Antibody Fv design against adenosylcobinamide kinase

The Fv covers a largely helical surface of adenosylcobinamide kinase from Thermodesulfobacteriota, along with adjoining loops. Acidic, basic and amide side chains are spread across this face, with leucines and isoleucines among them. All structures are computed, and each mutation's effect is inferred from the modelled interface rather than measured.

Target: MAKIILATGGSRSGKSGYTQNIAESLPGKRAFVATCPAPSEEDPEMLERVVRHQQDRFGADWDTIEEELDLQRVLREYTDVNILLIDCLTLWISNLIHQNPDISEDELTAICRELIQLSKQRGGTVIFVTNEVGCGIVPANSIARKFRDLSGRCNQAIAKGADEVIFFSCGLPLFLKK

Starting Fv: VH: QVQLQESGPGLVKPSETLSLTCTVSGGSINSRDFEWGWIRQPPGKGLEWIGSIYSSGSTDYNPSLKSRVTISVDTSKNQFSLKMNSMTAADTAVYYCAREYGSYYRTNGKPVYTIIFYWGQGTLVTVSS VL: QSALTQPPSVSGAPGQRVAISCTGSSANIGAGNFVHWYQQLPRTAPKLLIYGNDYRASGVPDRFSGSQSGTSASLVITGLQPEDEADYFCQSYDDSLDAVVFGTGTKVTVL

Modelled complex:
Amino acid sequence: MAKIILATGGSRSGKSGYTQNIAESLPGKRAFVATCPAPSEEDPEMLERVVRHQQDRFGADWDTIEEELDLQRVLREYTDVNILLIDCLTLWISNLIHQNPDISEDELTAICRELIQLSKQRGGTVIFVTNEVGCGIVPANSIARKFRDLSGRCNQAIAKGADEVIFFSCGLPLFLKK
Amino acid sequence: QVQLQESGPGLVKPSETLSLTCTVSGGSINSRDFEWGWIRQPPGKGLEWIGSIYSSGSTDYNPSLKSRVTISVDTSKNQFSLKMNSMTAADTAVYYCAREYGSYYRTNGKPVYTIIFYWGQGTLVTVSS
Amino acid sequence: QSALTQPPSVSGAPGQRVAISCTGSSANIGAGNFVHWYQQLPRTAPKLLIYGNDYRASGVPDRFSGSQSGTSASLVITGLQPEDEADYFCQSYDDSLDAVVFGTGTKVTVL
């Protein structure tokens, strides 16, 4: 059964560097799973910059898998990869809401539980990265509130199934579950 | 919120074909993440899954009913339908449409579980001369 | 013979605890397939109560809990209320039948 790590915290919290170091310390083939939606066709220059930045960050020691929505497929099919770094679930939830604006908290929870079950069928390590969106100022509009609420449910479901949960603040890790 | 509403005849003669339609409101039937199913309940008895249709158009039917069941989707009307041939008195039941999530965390492509999140109100279909 | 068997009825007084068993086999619950529970009030459609063995659906009170062990599952209602009087069905997937299967159903009576 794979080791499952959830890393959460704010932007520039240190979690990206820490999770990359964990993945690079482990043996086997590594892949970065990019959940960022493709830039619009109206901005091909932005698309090229995003791709180049990802290649510069990880280089030849990493494969890159681009998947905006179907993380289940990635977990099921890329069985030759030992270390998956999924960055990030926060964007993935945004993509899901865009595709299914009527998705419920229970339906999202069921999907997140499936990600855990698929991860457990693997060897090696799966690292999920999230941003903390529930600890800030309450959003004014209903769509942003739904995003916050669904992100919270996802974090809870992933954390329940994870072996380690690490919260990053001020560049320092705090182990919530070990 | 997603709502499901069954429509169709309440009375069908033996040997005829049942045709039911489920209208989906508050959400799109063309969702890639969810499935659309039919379940029935004979009076005073338990529940029987009839089958489901996926966003791809692929169907999965209860093998005990497969030879006489067709489920289809009409995305232009946001509806899906059940057609069941050769009706008998044993097919008298309340028919429910449903929105489901299927999980496939096994490598054989078969669902490990199907969760029924939303049920229609049900429509009674009586098979009688 | 049904793939999932439940007692036909259980009863309890208000405030008491009742448990509903769902007995399966190695082809369904014993294969690791999850159990879901539905509540059906008189003359209404079923409603999701518990999913994935032990997750309560939104709006379901804490007095409902689910569990699974071996080839069987259980739904427990603590603090039984008059509004809990209903039929309860378990549901899983059966690998041998290649089908979604429902339990035989249990009528809960509040005395």

Numbering runs sequentially along each chain, not by an antibody scheme. Binder residues are marked VH or VL, and unmarked residues belong to the target. Each variant is built on the running best and compared with it.

Variant 1. When introduced into the starting Fv, VH R99D+Y104K+Y105L+I115D is predicted to impair binding severely. The model cannot place the variant reliably, so only the old contacts are informative. VH Arg99 forms salt bridges with Asp102 and Glu107, and an aspartate there would plausibly repel both. VH Tyr104 and VH Tyr105 lie along the helix from Glu114 to Gln121, and VH Ile115 grazes Ala110. The blame cannot be divided, and the starting Fv stays.

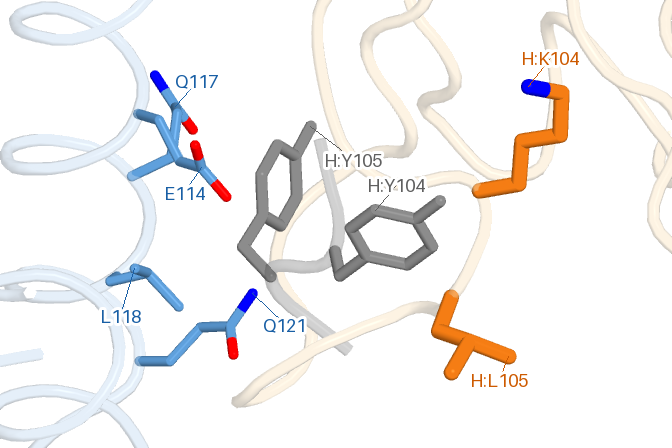
VH Y104K+Y105L laid onto the earlier pose near Glu114, Gln117, Leu118 and Gln121, with old side chains gray, new ones orange and target residues blue. The close-ups each come from a single predicted structure, whose polar contacts are dashed; the discussion ignores those that don't recur across predictions.

Variant 2. For VH G102W+Y105I with VL D54Y+Y55V, the predicted binding outlook is strongly negative. Again no trustworthy pose emerges. VL Tyr55 rests on Thr109, Arg113 and Lys160, which a short valine may not span. The set also removes the VL Asp54 charge near those basic residues, adds bulk at VH 102 beside Glu114, and replaces the VH Tyr105 ring on Leu118. None of it is kept.

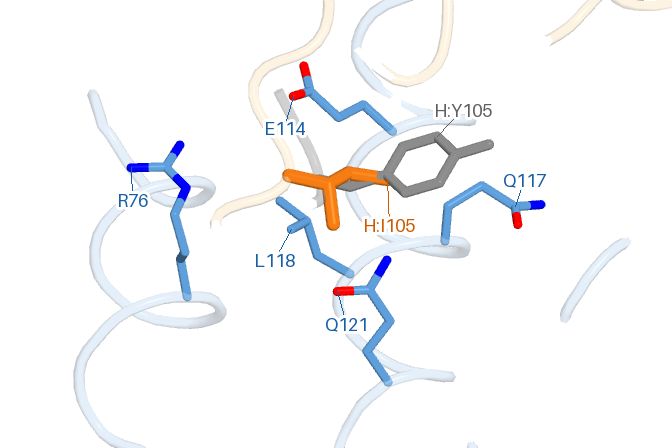
VH Y105I laid onto the earlier pose near Glu114, Gln117, Leu118 and Gln121.

Variant 3. Applied to the running best, VH D33Q+Y101P with VL Y55P is expected to disfavor binding heavily. The new pose is too uncertain to read. In the parent, VH Asp33 hydrogen-bonds to Asn100, while VH Tyr101 bonds to Gln72 and Glu114 and covers Ala110 and Ile111. Proline restricts the backbone and lacks an amide hydrogen, so either CDR-H3 or CDR-L2 may be distorted. The set is dropped.

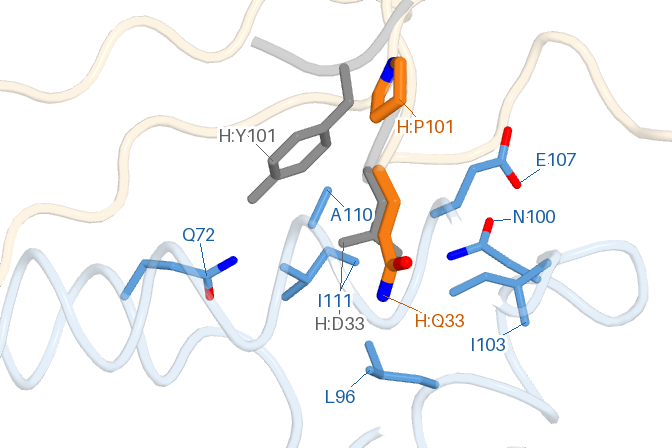
VH D33Q+Y101P laid onto the earlier pose near Gln72, Asn100, Ala110 and Ile111.

Variant 4. VH D33I+Y105D+N108T+T114G is likely an improvement, according to the model. VH Ile33 trades the hydrogen bond to Asn100 for packing against Leu96, Gln99 and Asn100, a patch that may suit a nonpolar side chain. VH Asp105 leaves Gln117, Leu118 and Gln121 and just reaches Arg76, so the old tyrosine's contacts appear dispensable. VH 108 and VH 114 make no lasting contact. Elsewhere, VH Arg32 gains a salt bridge with Glu68, and VL Tyr51 loses its hydrogen bond to Asp106. No mutation is isolated, and all four enter the running best.

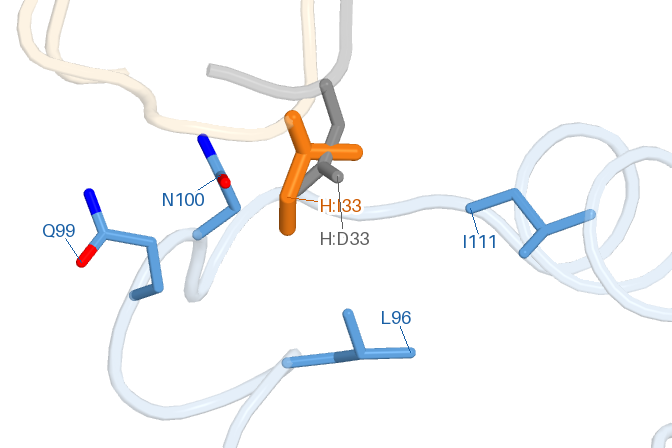
VH D33I beside Leu96, Gln99, Asn100 and Ile111.

Variant 5. Set against the running best, VH T59A+V112K is predicted to outperform it. Neither position touches the target consistently, before or after. However, VH Arg106 now lies against Arg76, VL Phe34 meets Arg113, and VL Tyr51 recovers its bond to Asp106. The benefit may be indirect, through loop shape, and both mutations are carried forward.

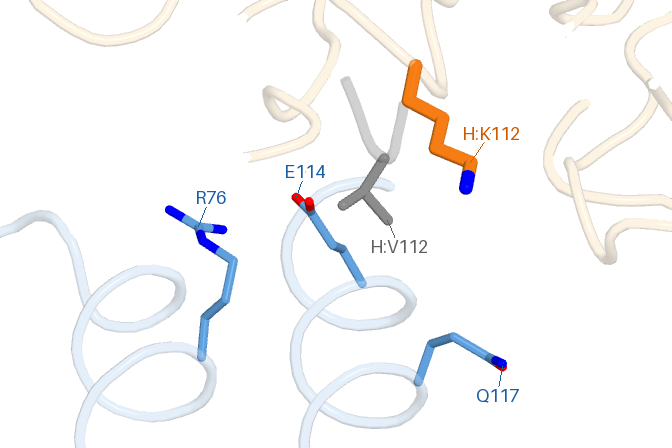
VH V112K with Arg76, Glu114 and Gln117.

Variant 6. Applied to this binder, VH G27D with VL A57L is predicted to be neutral for binding. Both sites move from glancing to closer contact: VH Asp27 meets Asn100 and bonds to the Asp102 backbone, and VL Leu57 leans on Asp106. Meanwhile VH Arg99 loses its salt bridge with Asp102, and VH Val2 loses contact with the same residue. Gains and losses may cancel, and the running best is unchanged.

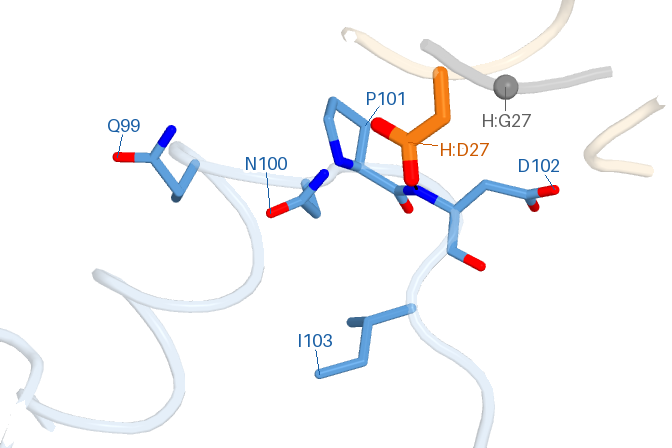
VH G27D beside Asn100, Pro101 and Asp102.

Variant 7. When introduced into this binder, VH S31D+I115E is expected to impair binding. The hydrogen bond from VH Ser31 to Asn100 disappears, and the aspartate only brushes Gln99 and Asn100. VH Glu115, like the isoleucine before it, hardly reaches Ala110. The lost bond and added negative charge facing an acid-rich surface are plausible causes, despite new hydrogen bonds elsewhere. Neither mutation is kept.

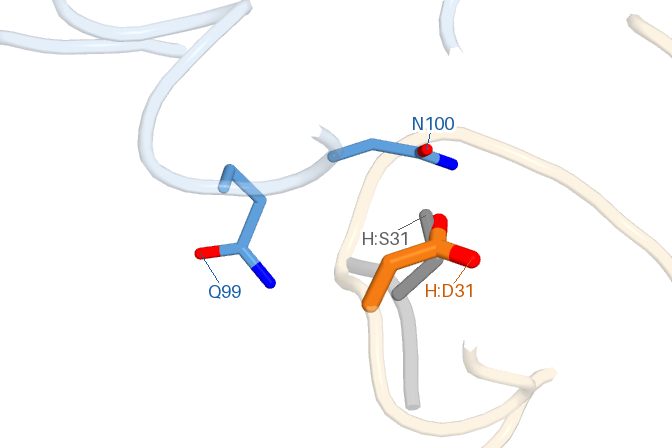
VH S31D beside Gln99 and Asn100.

Variant 8. For VH E35Q+P111Y, the computed binding outlook is positive. Neither site has a persistent target contact in either design, and no contacts shift elsewhere, so they do not explain the gain. Removing a negative charge or freeing the CDR-H3 backbone could contribute, but both ideas are conjecture. The pair joins the running best.

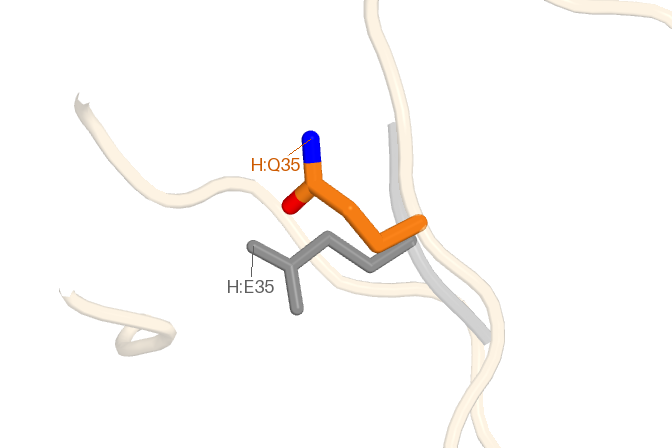
VH E35Q, with no target residue close enough to be drawn.

Variant 9. Applied to the running best, VH I33L+F117Y with VL Y55W is predicted to disfavor binding strongly. VH Leu33 keeps Asn100 but shifts from Leu96 to Ile111. VH Tyr117 keeps Asp106 and Glu107 but exchanges Ala110 for Ser104. VL Trp55 keeps Thr109 and Lys160 but leaves Arg113 for Ala157. VH Arg32 also loses its packing on Leu69 and Gln99. These substitutions look conservative, yet together they seem to disturb a fit that depends on side-chain shape. The set is discarded.

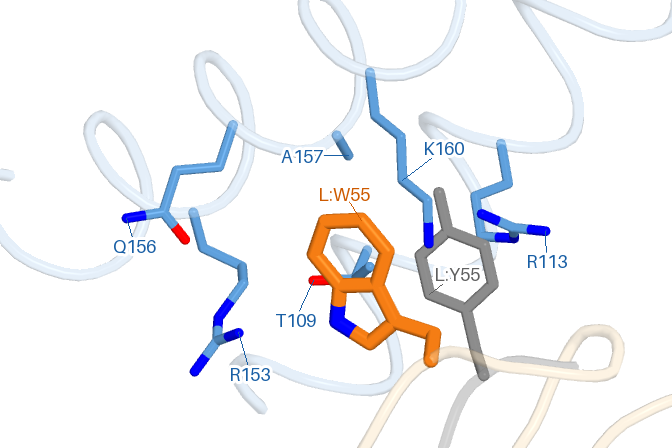
VL Y55W among Thr109, Arg113, Ala157 and Lys160.

Variant 10. VH I29V+R106T+T107S is likely a wash for modelled binding. VH Thr106 sits against Glu77 as the arginine does, which suggests that a positive charge is optional here. VH 29 and VH 107 have no regular target contact with either side chain. The running best stands.

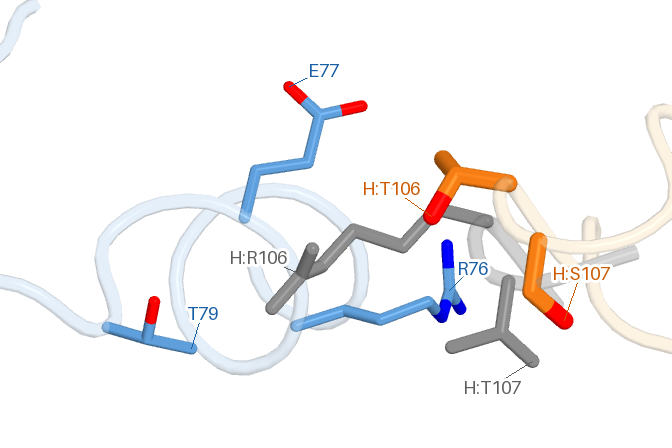
VH R106T+T107S near Arg76, Glu77 and Thr79.

Variant 11. In comparison with the running best, VH D60Y+K110Q+I115V is predicted to come out ahead. VH 60 and VH 110 make no sustained contact, and VH Val115 only skims Ala110, as the isoleucine does. The visible gains lie elsewhere in CDR-H3: VH Asp105 forms a salt bridge with Arg76, and VH Tyr113 settles on Glu114. The mutations may help position the loop, though their separate roles are unknown. All three are carried forward.

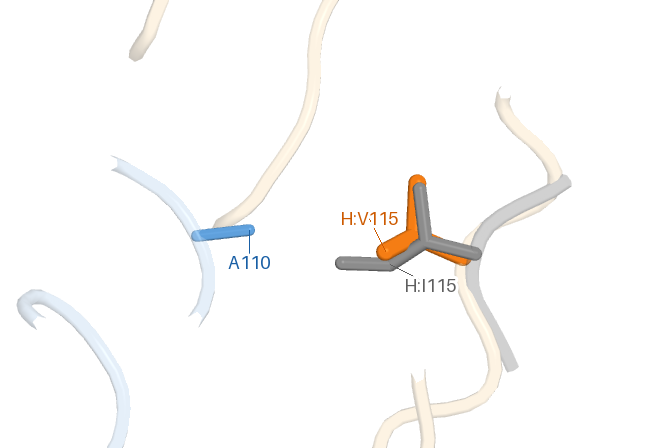
VH I115V beside Ala110.

Variant 12. Applied to this binder, VH G26N+S28A+Y113F is predicted to leave binding about the same. VH 26 and VH 28 remain at the fringe of the loop carrying Asn100 and Asp102. VH Phe113 keeps the contact with Glu114 and adds Ala110, so the tyrosine hydroxyl seems unnecessary. VH Arg106 slips off Glu77. The set is not adopted.

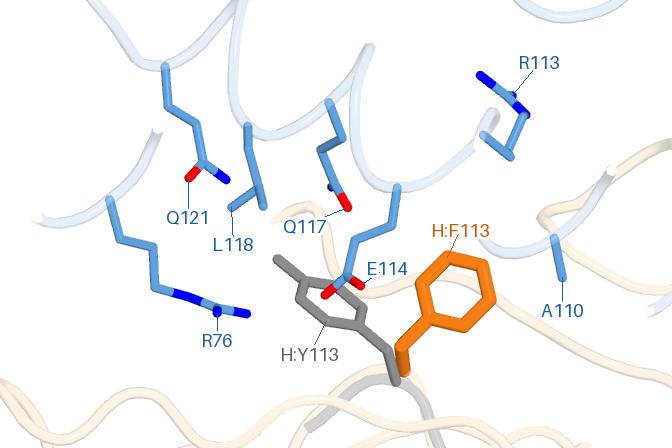
VH Y113F near Ala110, Arg113, Glu114 and Gln117.

Variant 13. When introduced into this binder, VH Y101N+Y113F has no clear predicted effect on binding. VH Asn101 gives up the tyrosine's bonds to Gln72 and Glu114 and its cover of Ala110 and Ile111, bonding instead to the Glu107 backbone. VH Phe113 spreads over Glu114, Gln117 and Leu118, and VH Ser103 meets Gln72, which may compensate. Even a well-connected residue can apparently be replaced. The running best is retained.

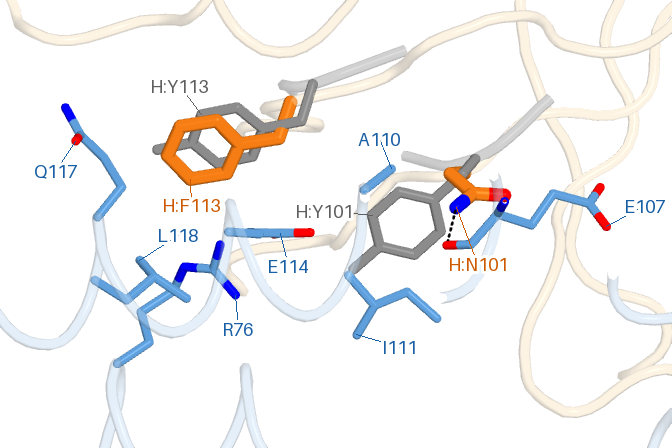
VH Y101N+Y113F near Glu107, Ile111, Glu114, Gln117 and Leu118.

Variant 14. For VH R32N+R99N with VL Y51S+A57N, the predicted binding outlook is negative. The short, neutral asparagines lose the salt bridges from VH Arg32 to Glu68 and from VH Arg99 to Asp102 and Glu107. VL Ser51 no longer reaches Asp106, Thr109 or Ala110. VL Asn57 and VL Tyr55 pick up contact with Asp106, apparently too little to make up for the lost charge pairs and ring packing. The set is dropped.

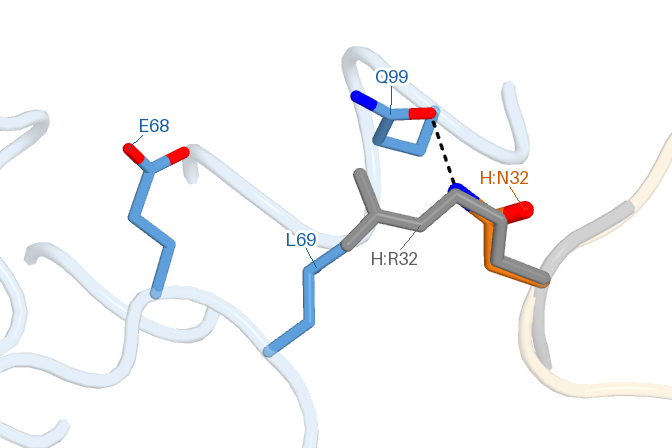
VH R32N near Glu68, Leu69 and Gln99.

Variant 15. Applied to the running best, VH S31F+Y104H with VL N53M is expected to disfavor binding sharply. VH Phe31 lies against Gln99 and Asn100 but cannot make the serine's hydrogen bond, and its bulk may displace VH Arg32 from Gln99 and VH Ile33 from Asn100. VH 104 goes from grazing Arg76 to a backbone hydrogen bond with it, while the salt bridge from VH Asp105 is lost. VL 53 stays marginal to Arg113. None of these is kept.

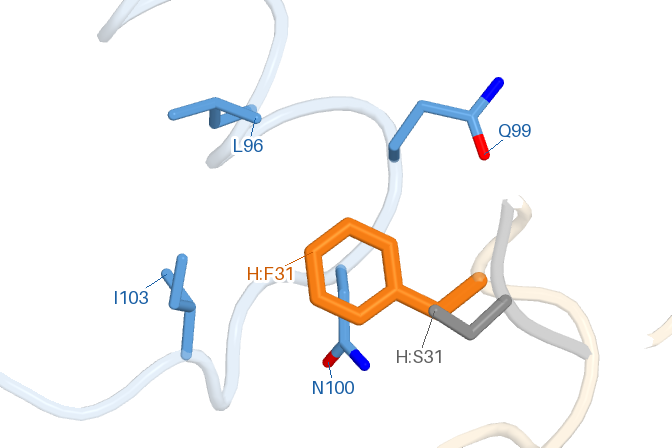
VH S31F beside Leu96, Gln99, Asn100 and Ile103.

The best design overall is variant 11, which accumulates VH D33I+E35Q+T59A+D60Y+Y105D+N108T+K110Q+P111Y+V112K+T114G+I115V and leaves VL unchanged. Its interface is modelled with confidence, and it is predicted to bind far better than the starting Fv.

Final Fv: VH: QVQLQESGPGLVKPSETLSLTCTVSGGSINSRIFQWGWIRQPPGKGLEWIGSIYSSGSAYYNPSLKSRVTISVDTSKNQFSLKMNSMTAADTAVYYCAREYGSYDRTTGQYKYGVIFYWGQGTLVTVSS VL: QSALTQPPSVSGAPGQRVAISCTGSSANIGAGNFVHWYQQLPRTAPKLLIYGNDYRASGVPDRFSGSQSGTSASLVITGLQPEDEADYFCQSYDDSLDAVVFGTGTKVTVL

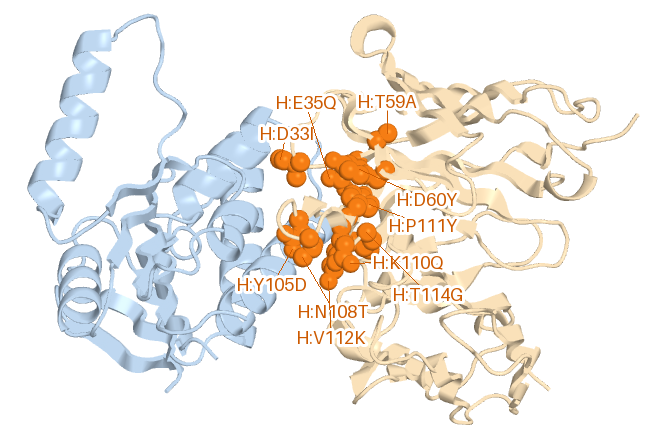
The whole final complex, with the target pale blue, the binder pale orange and side chains that differ from the start as orange spheres.

For this target, the predictions favor charge pairing combined with closely fitted packing, although every inference comes from grouped mutations. Arginines at VH 32 and VH 99 meet Glu68 and the Asp102/Glu107 pair, while aspartates at VH 105 and VL 54 meet Arg76 and Lys160. The patch from Leu96 to Asn100 suits a small hydrogen-bonding serine at VH 31 and a nonpolar isoleucine at VH 33. Aromatic rings at VH Phe34, VH Phe117, VL Phe34, VL Tyr51 and VL Tyr55 cover the stretch from Ile103 to Gln117. There is more latitude for asparagine at VH 101 when paired with phenylalanine at VH 113, for threonine at VH 106, and at CDR-H3 positions that do not touch the target.

The predictions argue against replacing VH Ser31, VH Arg99, VH Tyr104 or VL Tyr55, since every variant that does so fares worse. They also discourage an acid at VH 115 and prolines at contact positions in CDR-H3 or CDR-L2. Extra contacts at the rim bring no predicted gain when established ones are lost in exchange.